# Reading a nanobody interface through single swaps

The target is a DUF3489 domain-containing protein.

Target sequence: MPDDKIEIENVNKPGRSERVDRAKYQAMRKALLATLPDEAPGLTVPDAKEALLPLLSDELFPQGATAGWWLKAVQLDLEAKGVIKRAPRKPVHLYRLAAS

Starting nanobody, numbered sequentially rather than by an antibody scheme: QVQLQESGGGLVQAGGSLRLSCTTSGFTLSSYTISWFRQAPGEEREFVGAITARGGSTDYADSVKGRFTISRDNAKNTFYLQMNSLKTEDTAVYYCAADKNPDGMSTWDDFYEYWGQGTQVTVSS

Predicted starting complex, target first:
Amino acid sequence: MPDDKIEIENVNKPGRSERVDRAKYQAMRKALLATLPDEAPGLTVPDAKEALLPLLSDELFPQGATAGWWLKAVQLDLEAKGVIKRAPRKPVHLYRLAAS
Amino acid sequence: QVQLQESGGGLVQAGGSLRLSCTTSGFTLSSYTISWFRQAPGEEREFVGAITARGGSTDYADSVKGRFTISRDNAKNTFYLQMNSLKTEDTAVYYCAADKNPDGMSTWDDFYEYWGQGTQVTVSS
């Protein structure tokens, strides 16, 4: 059966998963990937959040209230899956990895 | 400024009870989930349980279900961890933590932005 939840991983917690809302996860994933550059060093997390807010549905993210939490959830999942990477900088920068 | 402070730790015999407090300030209560974590020497920090601020929904680690209860006192801006039937493996530093998501409770400690300093609980045999 279709499931309103999706499993996510966390790059800091290998071998573990949690279940989260599918619609919110997928909307944030799309927005983040549309926002991040495909070359290092990429964007800081605050800059990525600011740039992606206009891409988010107000119905799923009213006034962007939980966008920070969902950005972190998607970031940690996509890092675990090798879709994005953090550059070793202060503050942390994120970028998309090329598909291999 | 958001602050959390744990208290109520101490030494207790196995089978005993202890109540920990987490006093909060700088919070809009409807905006945060409060969780308890613990860490024994040489171990990773472990989820104990959480309570959402709005609905009072709770979740607990399997190792403490039925023995530990999280509650709150809105008048005092305080959250409690009631620990019953304590075992020596419950010996740890206990932390309360806050996450800015009123509807979500993660068991992963890296989701929580604000942390107390911790309070030691020692369960003797």

All structures and binding outcomes here are computed predictions, not experimental measurements.

## 1. Phe111 to Pro

With the nanobody's Phe111 swapped to Pro, the interface is predicted to bind worse than in the starting design, our current lead. Phe111 sits in the CDR3 loop and rests against a target helix, at Trp69, Lys72, Ala73 and Leu76. With proline, the nanobody cannot be placed reliably. The swap removes a broad hydrophobic face and constrains the backbone, and either could be the cost.

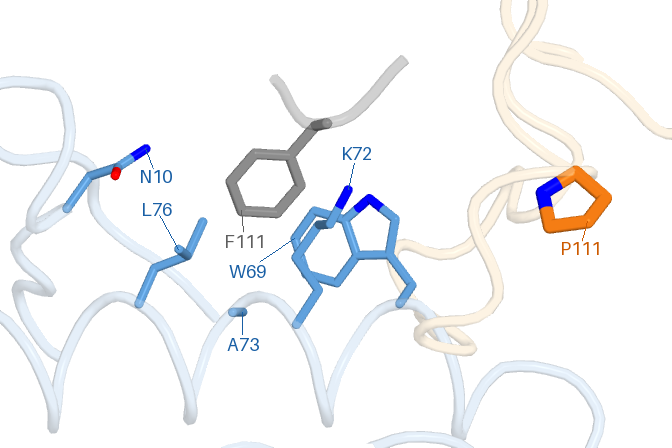
Phe111 to Pro laid onto the earlier pose, with the old side chain gray, the new one orange, and target residues including Trp69, Lys72, Ala73 and Leu76 blue. Each close-up shows one of several predicted models, with close polar atoms joined by dashes; a bond that most other predictions lack is treated as absent in the text.

## 2. Trp108 to His

Swapping Trp108 to His greatly destabilizes the modelled complex. This CDR3 tryptophan lies across the target's Ile8, Glu9, Asn10, Lys13, Arg16, Ser17 and Glu18, a patch of strand and loop. The patch is largely polar, but its long side chains offer aliphatic stems for an indole to lean on. Histidine gives no dependable binding mode, probably because its smaller ring covers too little of that surface.

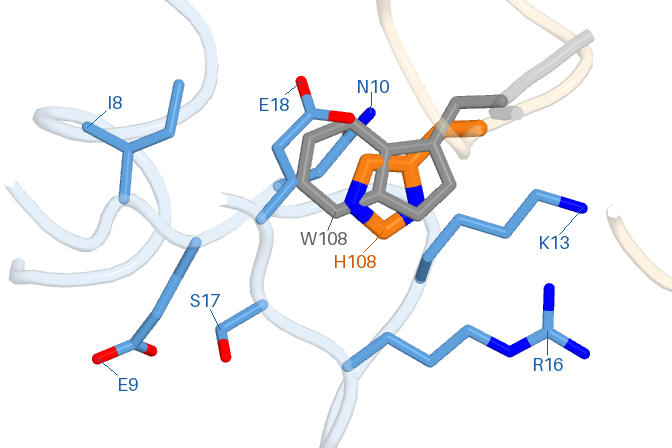
Trp108 to His, with target residues including Ile8, Lys13, Arg16 and Glu18.

## 3. Asp110 to Tyr

The Asp110 to Tyr design looks, in prediction, like a far worse binder than the current lead. Asp110, also in CDR3, hydrogen-bonds to the target's loop residues Asn10 and Asn12 and has a backbone hydrogen bond with its Lys72. With tyrosine the docking becomes uncertain. A bulky phenol presumably cannot stand in for a compact carboxylate beside those amides.

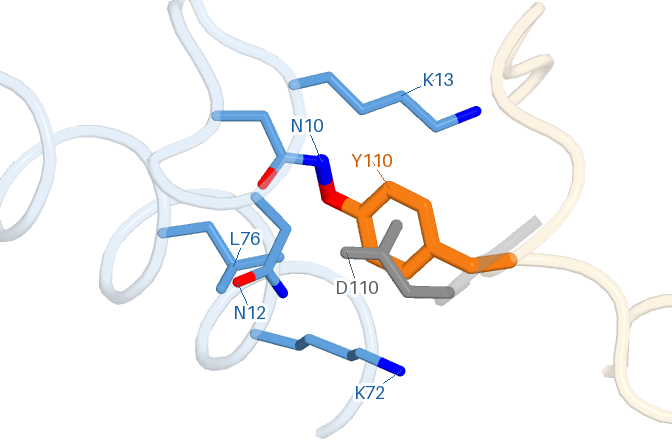
Asp110 to Tyr, near the target's Asn10, Asn12 and Lys72.

## 4. Asp110 to Ile

Changing Asp110 to Ile is predicted to lower binding sharply. No trustworthy arrangement of the complex emerges, so we can only reason from the old contacts. Isoleucine is smaller than tyrosine, but its side chain offers no hydrogen bond to the target's Asn10 or Asn12, which suggests that polarity matters here.

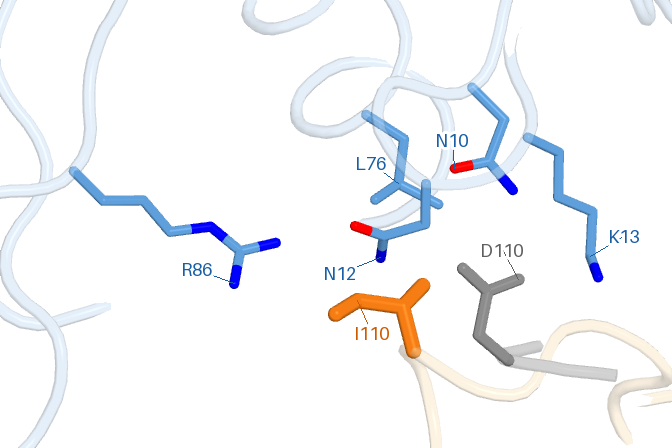
Asp110 to Ile, near the target's Asn10, Asn12, Lys13 and Leu76.

## 5. Trp108 to Asn

For Trp108 to Asn, we'd expect much weaker binding than the current lead's. As with histidine, the nanobody finds no convincing seat on the target. An amide might seem suited to the polar surface around the target's Asn10 and Ser17, but its capacity for hydrogen bonding apparently does not replace the area of an indole.

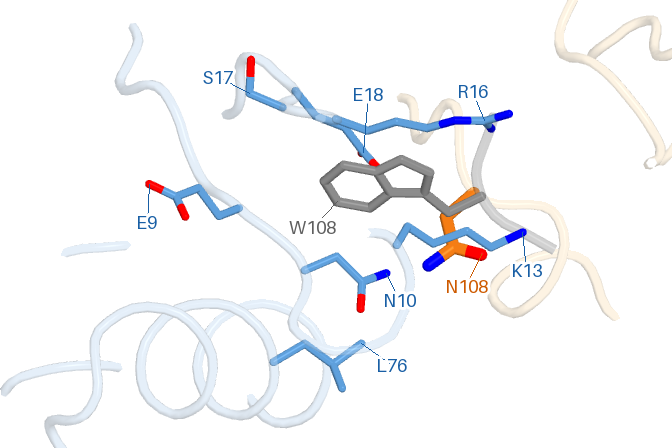
Trp108 to Asn, among the target's Asn10, Lys13, Arg16, Ser17 and Glu18.

## 6. Thr107 to Gln

The bottom line on Thr107 to Gln is improved predicted binding. In CDR3, Thr107 hydrogen-bonds to the target's Arg16 and Glu18 and also has a backbone hydrogen bond with Glu18. Glutamine keeps only the backbone bond. Nearby, the nanobody's Asp110 settles against the target's Leu76 and gives up its backbone bond with Lys72. The loop may be seated a little differently, but the contacts do not clearly explain the gain. This design becomes the current lead.

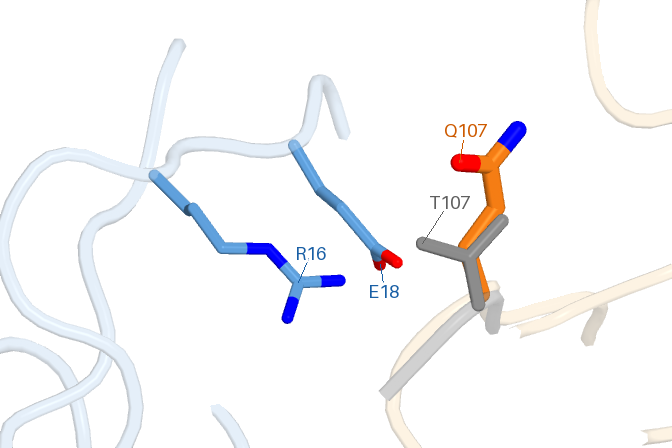
Thr107 to Gln, beside the target's Arg16 and Glu18.

## 7. Lys100 to Asp

With Lys100 swapped to Asp, the interface is predicted to bind better. Neither side chain at this CDR3 position makes a lasting contact with the target, so direct interactions offer no explanation. Reversing the charge might alter the loop's conformation or its longer-range electrostatics. Asp100 joins Gln107 in the current lead.

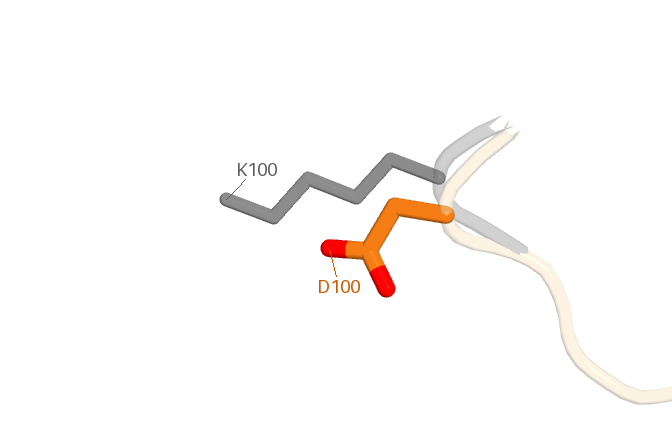
Lys100 to Asp, with no target residue close enough to be drawn.

## 8. Ser106 to His

Ser106 to His strongly destabilizes the computed complex. The serine, in CDR3, hydrogen-bonds to the target's Glu18, the same strand residue that the nanobody's Gln107 engages. With histidine, the binding geometry is left unresolved. A small hydroxyl suits a close approach to a carboxylate, and an imidazole may be too large for that spot.

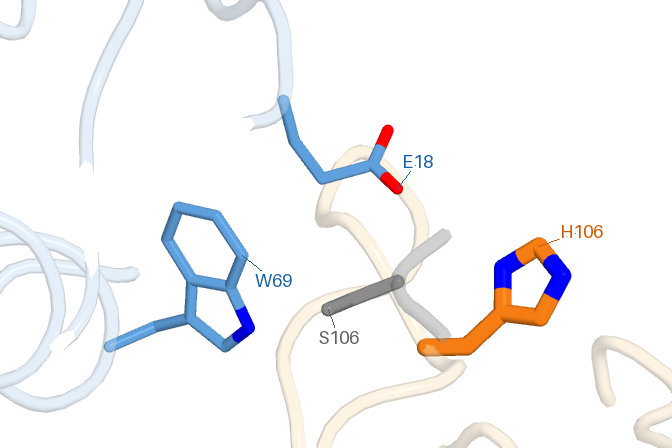
Ser106 to His, with the target's Glu18 and Trp69.

## 9. Trp108 to Lys

As modelled, Trp108 to Lys looks like a much poorer binder than the current lead. The lysine forms a salt bridge with the target's Glu18, but the nanobody docks differently, and the tryptophan's broad contact with the strand and loop patch is gone. Pairing charges seems a poor trade for covering that surface.

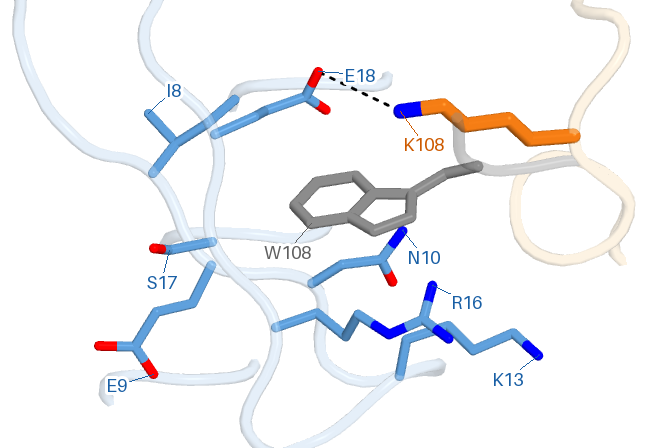
Trp108 to Lys, with target residues including Ile8, Lys13, Arg16 and Glu18.

## 10. Phe111 to Tyr

Changing Phe111 to Tyr is expected to reduce binding greatly. The ring still lies against the target's Trp69, Ala73 and Leu76, but the contact with Lys72 is lost. That is a heavy penalty for adding a hydroxyl. The likely reading is that this helix face fits the ring closely and has little room or compensation for a polar tip.

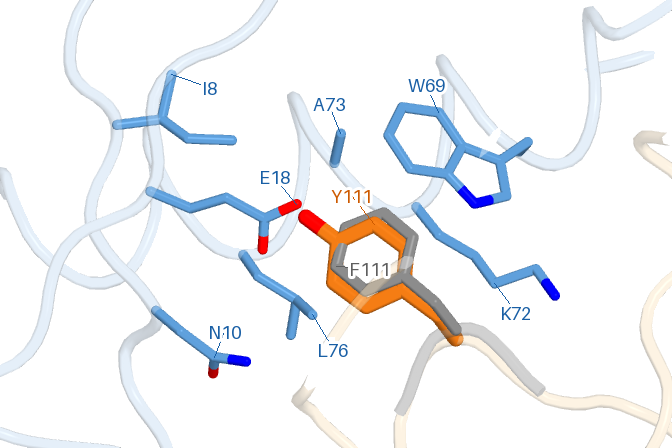
Phe111 to Tyr, with the target's Trp69, Lys72, Ala73 and Leu76.

## 11. Asp110 to Asn

For Asp110 to Asn, we'd expect binding far weaker than the current lead's. In the lead, the aspartate hydrogen-bonds to the target's Asn10 and Asn12 and leans on Leu76. Asparagine has nearly the same shape, yet yields no well-defined complex. Together with tyrosine and isoleucine, this points to the carboxylate itself, for its charge or its paired acceptor oxygens.

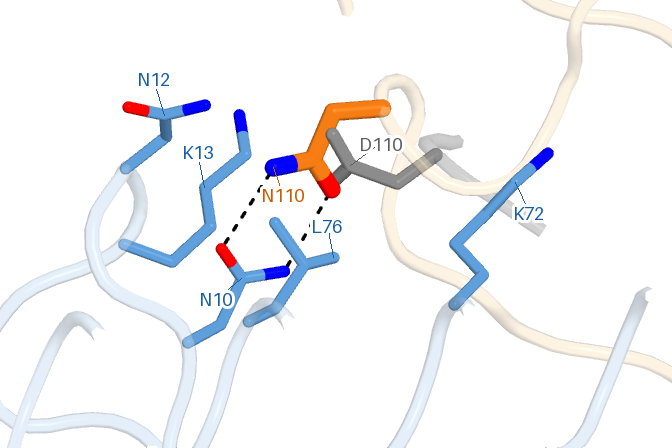
Asp110 to Asn, near the target's Asn10, Asn12, Lys13 and Leu76.

## 12. Gln107 to Asn

Gln107 to Asn comes down to much poorer predicted binding. The backbone hydrogen bond with the target's Glu18 dwindles to a glancing contact. Length alone is an unlikely explanation, since the short threonine also held that bond. Asparagine may instead favor a local backbone shape that meets the target strand less well.

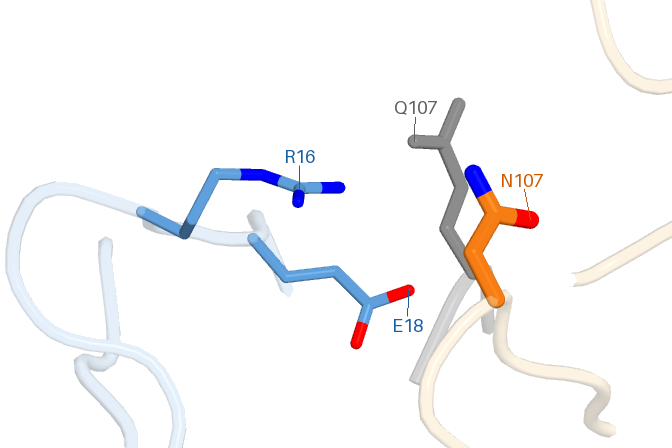
Gln107 to Asn, beside the target's Arg16 and Glu18.

## 13. Gln107 to Leu

With Gln107 swapped to Leu, the interface is predicted to bind far worse. The nanobody's placement is too uncertain to tell what becomes of the backbone bond with the target's Glu18. Leucine and asparagine both branch at the gamma carbon, unlike glutamine and threonine, so that shape may sit badly here, though the contacts cannot confirm it.

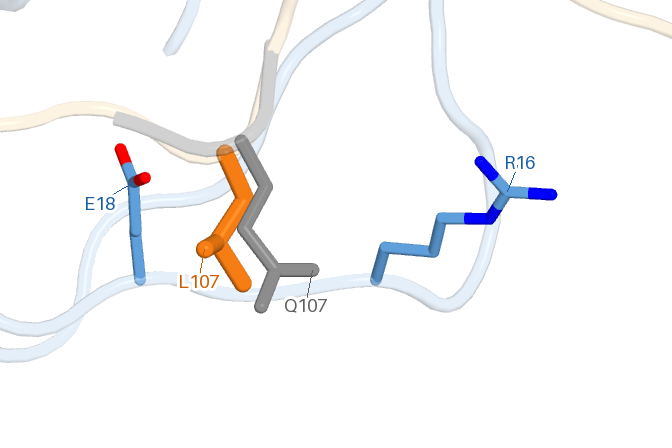
Gln107 to Leu, beside the target's Arg16 and Glu18.

## 14. Asn101 to Met

Swapping Asn101 to Met severely destabilizes the modelled complex. Asn101, earlier in CDR3, nestles against the target's Thr66 and Trp69, where a loop leads into the helix. Methionine is often a good partner for an indole, but here it gives no reliable docking. The site may need a shorter, polar residue, or the asparagine may help shape CDR3.

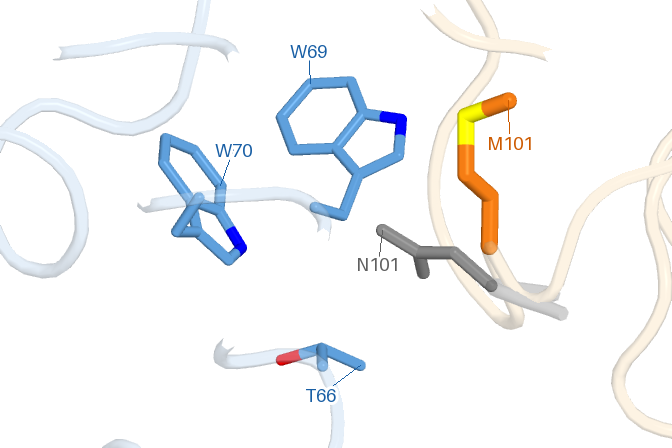
Asn101 to Met, with the target's Thr66, Trp69 and Trp70.

## 15. Asp99 to Ala

In prediction, Asp99 to Ala looks like a far better binder than the current lead. Asp99, near the base of CDR3, hydrogen-bonds to the target's Trp69 in the starting design but only grazes it in the lead. Alanine grazes it too, so this contact does not account for the gain. Possibly the swap removes a poorly compensated charge, or eases repulsion with the nanobody's neighboring Asp100. Ala99 is carried forward with Asp100 and Gln107.

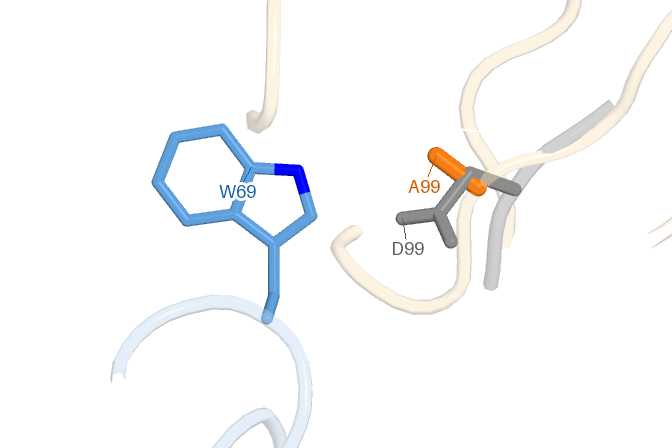
Asp99 to Ala, beside the target's Trp69.

## 16. Pro102 to Asn

Changing Pro102 to Asn is predicted to lower binding. Both residues merely brush the target's Thr66, so the contacts say little about why. Proline restricts the backbone, and replacing it may leave this stretch of CDR3 less well organized for binding.

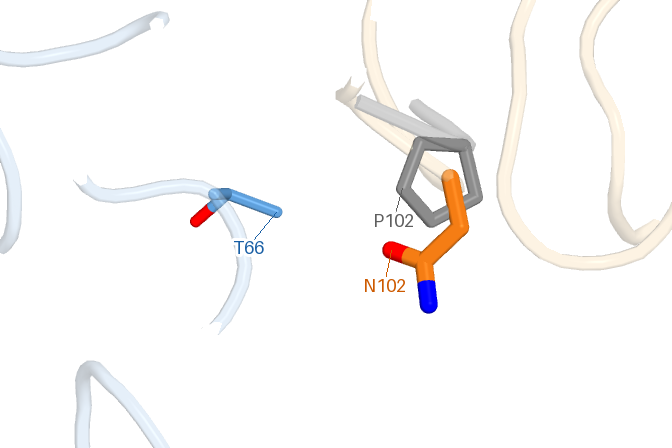
Pro102 to Asn, beside the target's Thr66.

## 17. Trp108 to His

For Trp108 to His, now alongside Ala99, Asp100 and Gln107, we'd expect far weaker binding than the current lead's. This time the contacts can be read. Histidine still meets the target's Asn10, Lys13, Arg16 and Glu18 but no longer reaches Ile8, Glu9 or Ser17. A salt bridge that the lead now makes between its Asp110 and the target's Lys13 also disappears. This supports the idea that the full breadth of the indole matters.

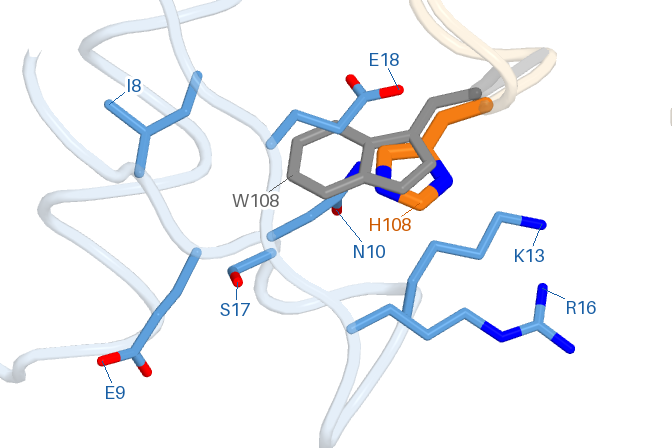
Trp108 to His, with target residues including Ile8, Glu9, Lys13 and Ser17.

## 18. Asp109 to Glu

The bottom line on Asp109 to Glu is that predicted binding stays about the same. Asp109, in CDR3, forms a salt bridge with the target's Lys13. The longer glutamate keeps the charge but holds no persistent contact, and the bridge from the nanobody's Asp110 to Lys13 goes as well. These ion pairs seem to add little, perhaps because water competes for them. The current lead keeps Asp109.

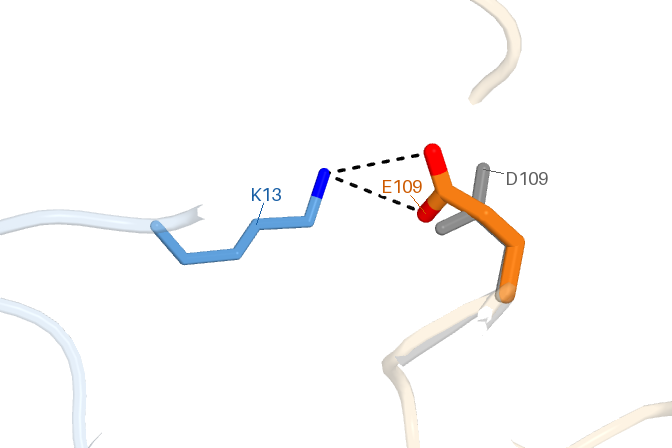
Asp109 to Glu, beside the target's Lys13.

## 19. Asp109 to Ser

With Asp109 swapped to Ser, the interface is predicted to bind about as well as the current lead's. Serine has no stable partner on the target, and the bridges from positions 109 and 110 to the target's Lys13 are again lost. Even the charge at 109 therefore appears dispensable, and the sensitivity of Asp110 probably lies in something other than that bridge. The swap is not kept.

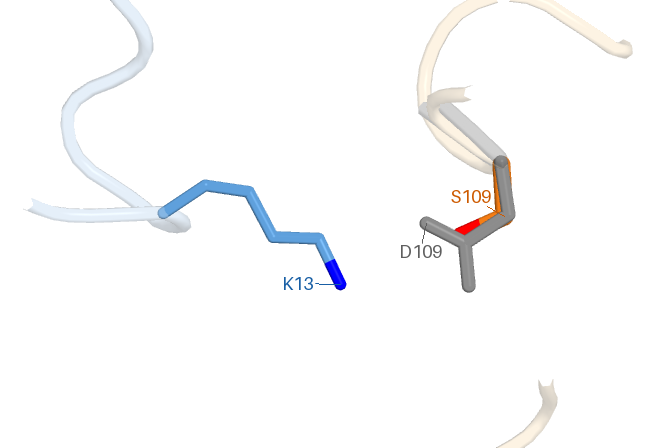
Asp109 to Ser, beside the target's Lys13.

## The best design and what the target wants

The best design is that of step 15, which combines Asp99 to Ala, Lys100 to Asp and Thr107 to Gln. It is predicted to bind far better than the start, and its interface is modelled with confidence.

Final sequence: QVQLQESGGGLVQAGGSLRLSCTTSGFTLSSYTISWFRQAPGEEREFVGAITARGGSTDYADSVKGRFTISRDNAKNTFYLQMNSLKTEDTAVYYCAAADNPDGMSQWDDFYEYWGQGTQVTVSS

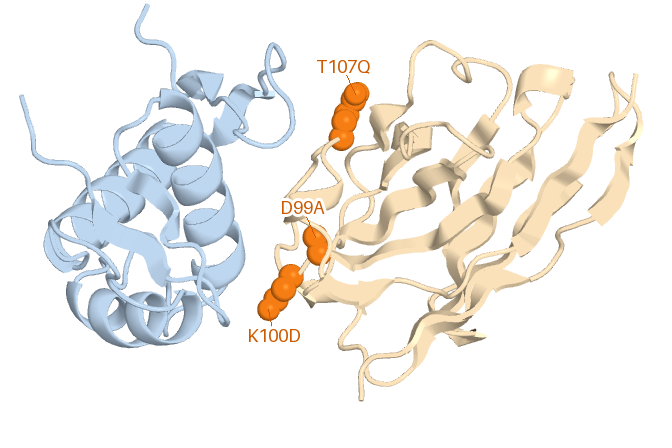
The whole final complex, with the target pale blue, the nanobody pale orange, and the changed side chains Ala99, Asp100 and Gln107 as orange spheres.

The predictions favor an interface carried by CDR3, with Trp108, Asp110 and Phe111 at its center. Position 108 wants a broad indole over the target's strand and loop patch between Ile8 and Glu18, and His, Asn and Lys all fall far short. Position 110 wants a compact carboxylate facing the target's Asn10 and Asn12, where even Asn is no substitute. Position 111 wants a plain phenyl ring against the target's Trp69, Lys72 and Ala73, so avoid both Tyr and Pro.

Around that center, the predictions favor a small hydroxyl at 106 and glutamine at 107, both engaging the target's Glu18, the latter by a backbone hydrogen bond. Avoid His at 106 and Asn or Leu at 107. Near the target's Thr66 and Trp69, they prefer Asn to Met at 101 and Pro to Asn at 102.

Positions with little or no target contact matter too: the predictions favor a small, neutral Ala over Asp at 99, and Asp over Lys at 100. Position 109, despite its salt bridge, accepts Asp, Glu or Ser about equally.